Nanobody swaps against a DinB family protein

The target, a DinB family protein from Brevibacillus agri, possibly one domain of it: MLGHLCDSAINNLARFVRAQTEQPYALIPYQQDEWVKAQAYQARPAFEIVQLWSSLNRSVVAVMAAMPPAACEHACILADGTTVSLRWLMEDYVAHMGHHLGQLSGSLARARRLTSIPFGDALRAQK

The starting binder, a 123-residue nanobody: QVQLVESGGGLVQAGGSLRLSCTASGRPISNFLVAWFRQAPGKERDRVSAIYAREGSTWYHDSVKGRFTISRDNAKNTVYLQMNSLKPEDTAVYYCAATRPRPDLGPNAYDYWGQGTQVTVSS

Computed backbone of the complex, before any changes:
Amino acid sequence: MLGHLCDSAINNLARFVRAQTEQPYALIPYQQDEWVKAQAYQARPAFEIVQLWSSLNRSVVAVMAAMPPAACEHACILADGTTVSLRWLMEDYVAHMGHHLGQLSGSLARARRLTSIPFGDALRAQK
Amino acid sequence: QVQLVESGGGLVQAGGSLRLSCTASGRPISNFLVAWFRQAPGKERDRVSAIYAREGSTWYHDSVKGRFTISRDNAKNTVYLQMNSLKPEDTAVYYCAATRPRPDLGPNAYDYWGQGTQVTVSS
């Protein structure tokens, strides 16, 4: 579960960096099942995966916070050929992750760690 | 959990116009990427147009650019396809489809589908 969120963070961090200078940016899709298999999350301690998720998403926040406002409007071409803004792509990432985290039952420590990552503040700074 | 119902199909002469409607129930259309697909007999189903219903960003297949317009009315939970300057090659069953926006999905990976509405363009 959390491992696929790490893979999402890795791929989207790369997208948010590259789309600032590649205009328009053609998104490179990834295959979730092949990524989870290659990362071998089931053979790794759960605490290590939580730390990885946290560190990756702190980097995502740093990229969002430092992004020049004009870059948020750069065109991104999705896997299906449609064009959206980088702002849309970043908002989609946060919404998608929030959906999956809402599905994690009963972990108070995970909820506290996740609510401490300031995605909303970073996105608001770009307005 | 979402049902889609198409309407507005029919028989029209070449050069004419039709407006298709896709009304959603169960969840707000504004949560979805909504597309119109068409399938002529013996052909593969092709995506004609798409709209991100929240933001209004659109996409058009080259064969319909300038003739077809996709739009939404989120208050009526409805997406429209205005089809102008219709040609006999536009004859097909037209399907409404919806999916949660997912940047990594290809053009045909939609979760919810309507039953389809026939559009027939006569010479």

The site includes the target's helical residues Arg15, Trp88, Leu89 and Asp92, a stretch of strands and loop from Leu78 to Ser85, and a loop carrying Pro29 and Tyr30. The starting nanobody meets it with two of its binding loops, CDR2 and CDR3, while its framework residue Arg47 forms a salt bridge with target Asp80. Numbering runs sequentially along each chain, without an antibody scheme.

All structures and binding outcomes here are computed by a model, and none is measured. Each candidate is made from the current lead, the best design so far, and compared with it. Swaps always refer to binder residues.

Candidate 1. Trp59, in CDR2, rests against target Gly81 and Thr82. What's the likely effect of Trp59His? Result: A predicted loss in binding. The model cannot place this variant reliably, and the starting design remains the lead. Glycine has no side chain, so it leaves backbone exposed for a broad ring to cover. Histidine is smaller and more polar than tryptophan and probably covers that patch less well.

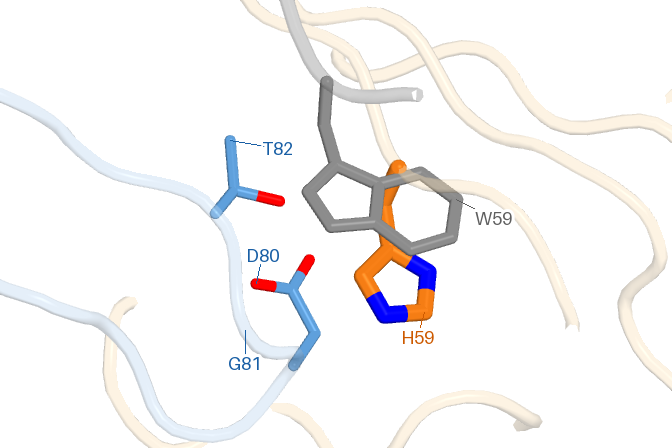
Trp59His near target Asp80, Gly81 and Thr82, with the old side chain gray, the new one orange and target residues blue. In every panel, a dashed line is a polar contact in that particular model; some don't hold up in repeat predictions, and the text doesn't count them.

Candidate 2. Pro101, in CDR3, touches target Trp88. Up, down or flat: how does Pro101Val affect predicted binding? Result: Down, and the swap is dropped. No dependable complex emerges. Valine is nonpolar and close to proline in size, but lacks the ring that restricts the backbone, so the loss may come from a change in loop shape.

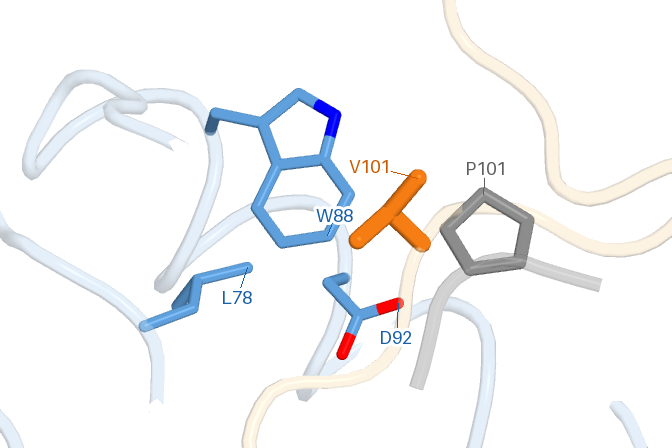
Pro101Val with target Leu78, Trp88 and Asp92.

Candidate 3. Arg100, also in CDR3, lies against target His96. What's the verdict on Arg100Lys? Result: Neutral, with predicted binding about the same, so the lead keeps arginine. Lysine gives up the His96 contact and hydrogen-bonds to target His99. Both side chains are long, flexible and positive, and one histidine contact seems to be worth about as much as the other.

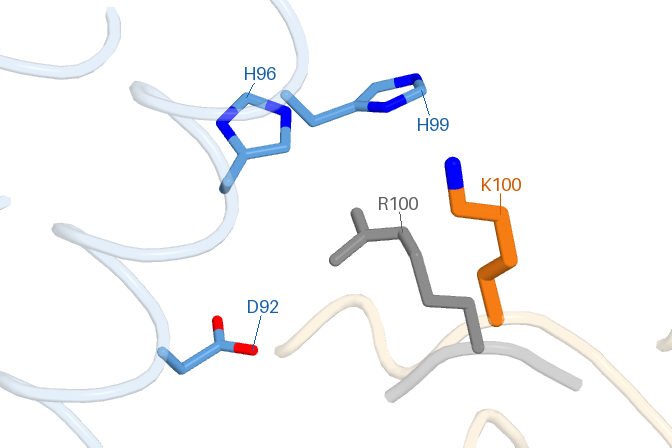
Arg100Lys with target Asp92, His96 and His99.

Candidate 4. Pro101 is still in place in CDR3, against target Trp88. What's the likely effect of Pro101Ile? Result: A predicted drop in binding, so proline stays. The binding mode is again uncertain. Isoleucine offers more nonpolar surface than valine, yet both lose to proline. That suggests the backbone constraint matters here, or that branching next to the backbone fits poorly.

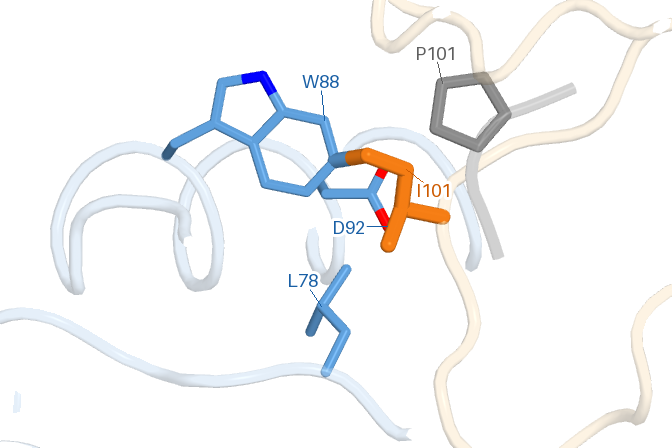
Pro101Ile with target Leu78, Trp88 and Asp92.

Candidate 5. Tyr52, in CDR2, contacts target Leu78, Thr82 and Trp88 and hydrogen-bonds to Thr82. Does Tyr52Ile send predicted binding up, down or leave it flat? Result: Up, and this becomes the current lead. Isoleucine keeps the contacts with Thr82 and Trp88 but loses Leu78 and the hydrogen bond. The contacts alone do not explain the gain. A compact nonpolar side chain may fit more easily, and a hydrogen bond can be worth little when water could supply the same one.

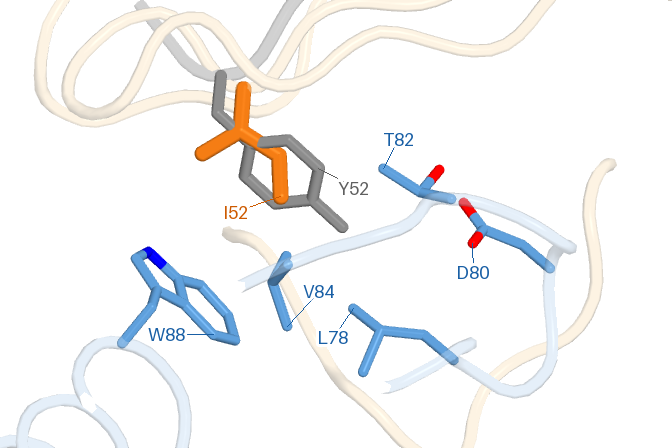
Tyr52Ile with target Leu78, Asp80, Thr82, Val84 and Trp88.

Candidate 6. Pro103, in CDR3, nestles against target Trp88, Leu89 and Asp92, and its backbone hydrogen-bonds to the backbone of target Ala79. What's the verdict on Pro103Val? Result: Strongly unfavourable, with much weaker predicted binding, and the lead is unchanged. The model finds no trustworthy arrangement for the pair. Proline probably does two jobs, filling a largely nonpolar hollow and holding the backbone in position for its hydrogen bond.

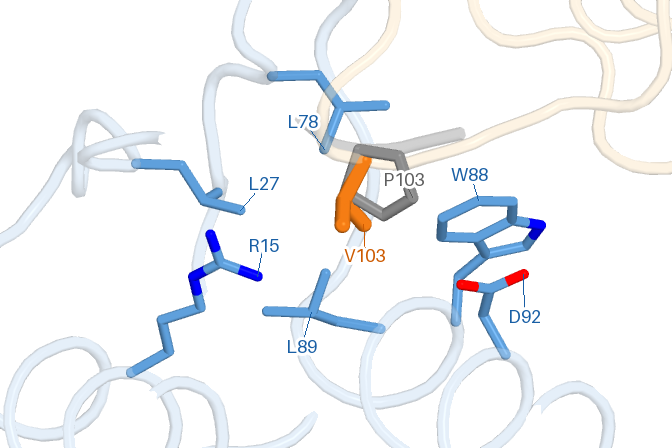
Pro103Val with target Arg15, Leu78, Trp88, Leu89 and Asp92.

Candidate 7. Leu105, in CDR3, only grazes target Ala79 and Asp80. What's the likely effect of Leu105Ile? Result: A predicted gain in binding, and the swap joins Tyr52Ile in the current lead. Isoleucine makes firmer contact with Asp80, while binder Ile52 loses touch with target Trp88 and binder Pro107 with Asp80. Moving the side-chain branch nearer the backbone may seat the loop better, though such mixed contact changes leave the reason unclear.

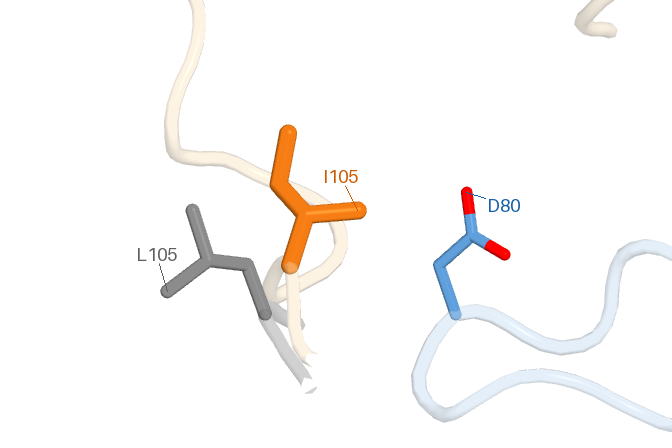
Leu105Ile beside target Asp80.

Candidate 8. Leu33, in CDR1, makes only glancing contact with target Asp80. Up, down or flat: what does Leu33Glu do to predicted binding? Result: Sharply down, and leucine is kept. The variant cannot be docked with confidence. Glutamate would put a negative charge near Asp80, inviting repulsion and perhaps competing for binder Arg47. Leucine may also help support the nanobody's own loops.

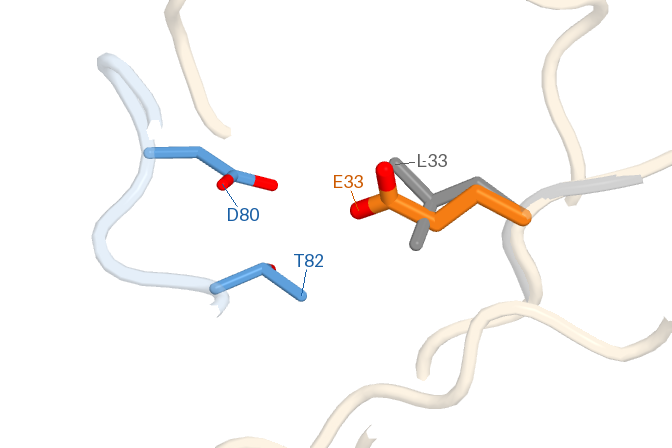
Leu33Glu laid onto the earlier design's pose, with target Asp80 and Thr82.

Candidate 9. Asp104, in CDR3, forms a salt bridge with target Arg15, touches Pro29 and Tyr30, and hydrogen-bonds to the Tyr30 backbone. What's the verdict on Asp104Tyr? Result: Very unfavourable, with a large predicted loss, so the swap is discarded. No reliable complex is predicted. Tyrosine can form hydrogen bonds but has no charge to pair with Arg15, and its ring may be too bulky for the space.

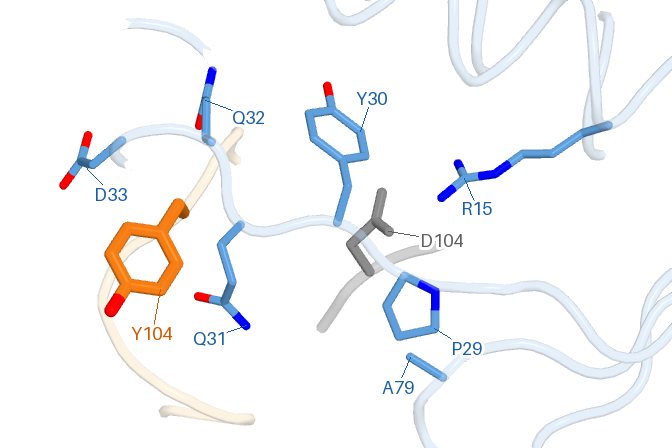
Asp104Tyr laid onto the earlier design's pose, with target Arg15, Pro29, Tyr30 and Ala79.

Candidate 10. Tyr110, late in CDR3, just brushes target Asp80. What's the likely effect of Tyr110His? Result: A large loss in binding is expected, and the lead stands. The variant's position on the target is uncertain. So faint a contact hardly explains the drop. Tyrosine may instead brace CDR3 against the body of the nanobody, a job the smaller histidine could do poorly.

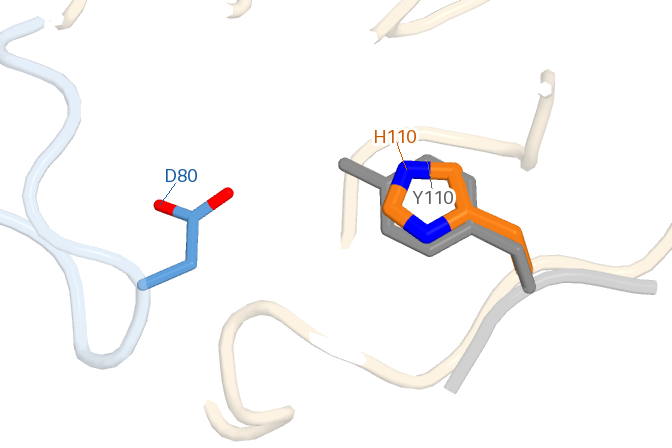
Tyr110His beside target Asp80.

Candidate 11. Ser57, in CDR2, hydrogen-bonds to the backbone of target Thr83. Is predicted binding up, down or flat with Ser57Phe? Result: Far up, and the current lead now carries Tyr52Ile/Ser57Phe/Leu105Ile. Phenylalanine trades the hydrogen bond for contact with target Val84 and Trp88, and binder Ile52 regains Trp88. Burying this nonpolar patch probably drives the gain. It comes even though binder Glu55 now sits near the like-charged target Glu91 and binder Pro103 loses contact with target Asp92.

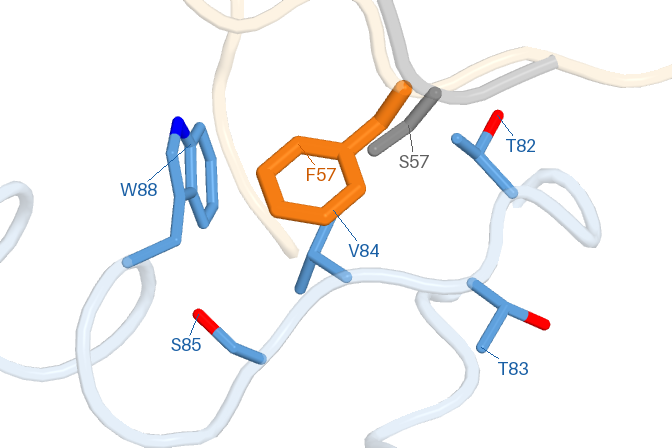
Ser57Phe with target Thr82, Thr83, Val84, Ser85 and Trp88.

Candidate 12. Ala53, in CDR2, has no consistent contact with the target. What's the verdict on Ala53Ile? Result: Strongly unfavourable, with binding predicted to be much weaker, so alanine stays. Isoleucine makes no lasting target contact either. Elsewhere, binder Pro101 picks up contact with target Trp88, and binder Asp104 loses target Pro29. The effect appears indirect, perhaps because the extra bulk shifts the nanobody's loops.

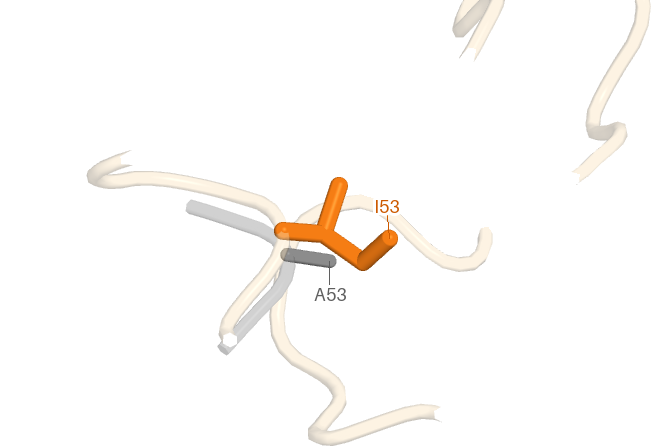
Ala53Ile, with no target residue close enough to be drawn.

Candidate 13. In the current lead, CDR3's Pro103 touches target Trp88 and Leu89 and keeps its backbone hydrogen bond to Ala79. What's the likely effect of Pro103Leu? Result: A steep loss in predicted binding, and proline is retained. The model does not settle on a binding mode. With valine and leucine both faring badly, nonpolar character seems insufficient, and proline's compact, rigid ring is probably what suits this spot.

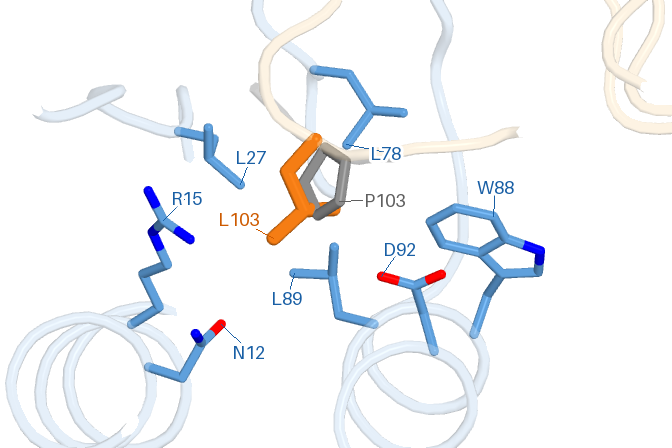
Pro103Leu with target Arg15, Leu27, Trp88, Leu89 and Asp92.

Candidate 14. CDR3's Asp104 still pairs with target Arg15 and touches Pro29. Up, down or flat: where does Asp104Phe take predicted binding? Result: Far down, leaving the lead as it is. The complex cannot be modelled with confidence. Like tyrosine, phenylalanine removes the salt bridge and adds a large ring. These swaps cannot separate lost charge from added bulk, and both may count.

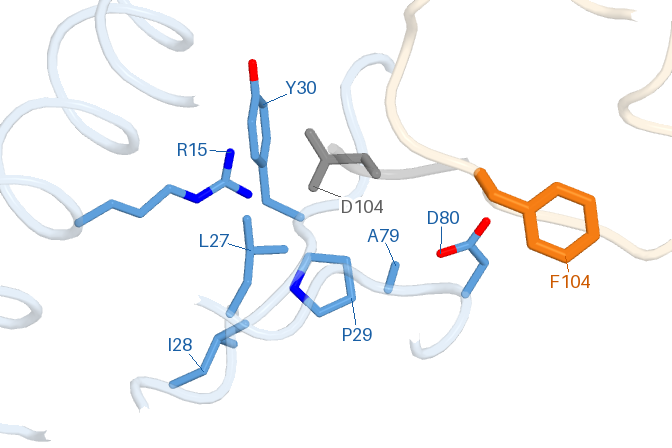
Asp104Phe laid onto the earlier design's pose, with target Arg15, Pro29, Tyr30 and Ala79.

Candidate 15. Phe57, in CDR2, lies against target Val84 and Trp88. What's the verdict on Phe57Val? Result: Very unfavourable, with far weaker predicted binding, so phenylalanine stays. Valine only skims target Thr82 and Thr83. The close approach of binder Glu55 to target Glu91 disappears, but that does not make up for the loss. Like serine, valine seems too short to reach the patch that phenylalanine covers.

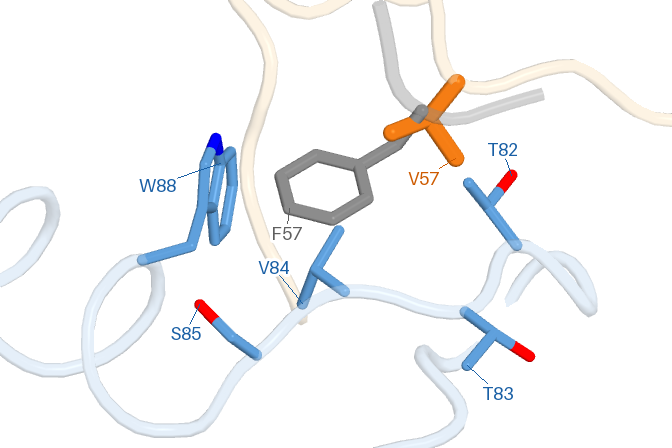
Phe57Val with target Thr82, Thr83, Val84, Ser85 and Trp88.

The best design overall is candidate 11, Tyr52Ile/Ser57Phe/Leu105Ile. Its interface is modelled with confidence, and it is predicted to bind far better than the starting nanobody.

Its sequence: QVQLVESGGGLVQAGGSLRLSCTASGRPISNFLVAWFRQAPGKERDRVSAIIAREGFTWYHDSVKGRFTISRDNAKNTVYLQMNSLKPEDTAVYYCAATRPRPDIGPNAYDYWGQGTQVTVSS

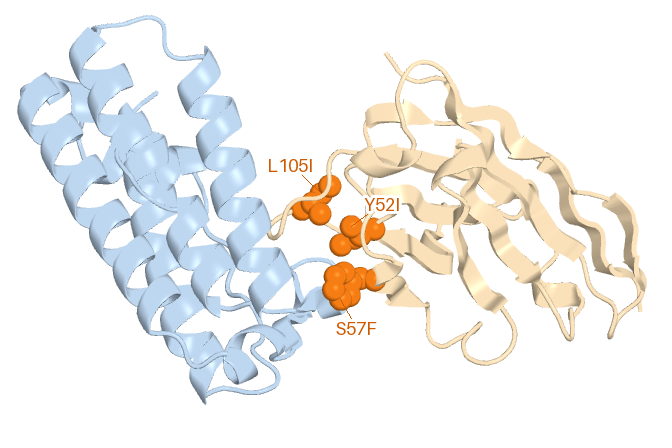
The final complex, with the target pale blue, the binder pale orange and the side chains that differ from the start as orange spheres.

The predictions favor a binder that surrounds target Trp88 with nonpolar side chains: a compact isoleucine at 52, a large phenylalanine at 57 that also reaches Val84, and a rigid proline at 103 that also meets Leu89 and bonds through its backbone to Ala79. Binder Trp59 supplies a broad ring over Gly81 and Thr82. Charge pairs complete the interface, with binder Asp104 facing target Arg15 and binder Arg47 facing target Asp80, although Arg47 is never swapped here. Binder Glu55, also untested, touches and hydrogen-bonds to Trp88 but lies near the negative Glu91.

Away from these main contacts, the predictions prefer isoleucine to leucine at binder position 105 and accept arginine or lysine at 100. They argue against replacing the prolines at 101 and 103 with branched side chains, shrinking the rings at 57, 59 or 110, putting an aromatic at 104, adding bulk at 53, or placing a negative charge at 33, near target Asp80.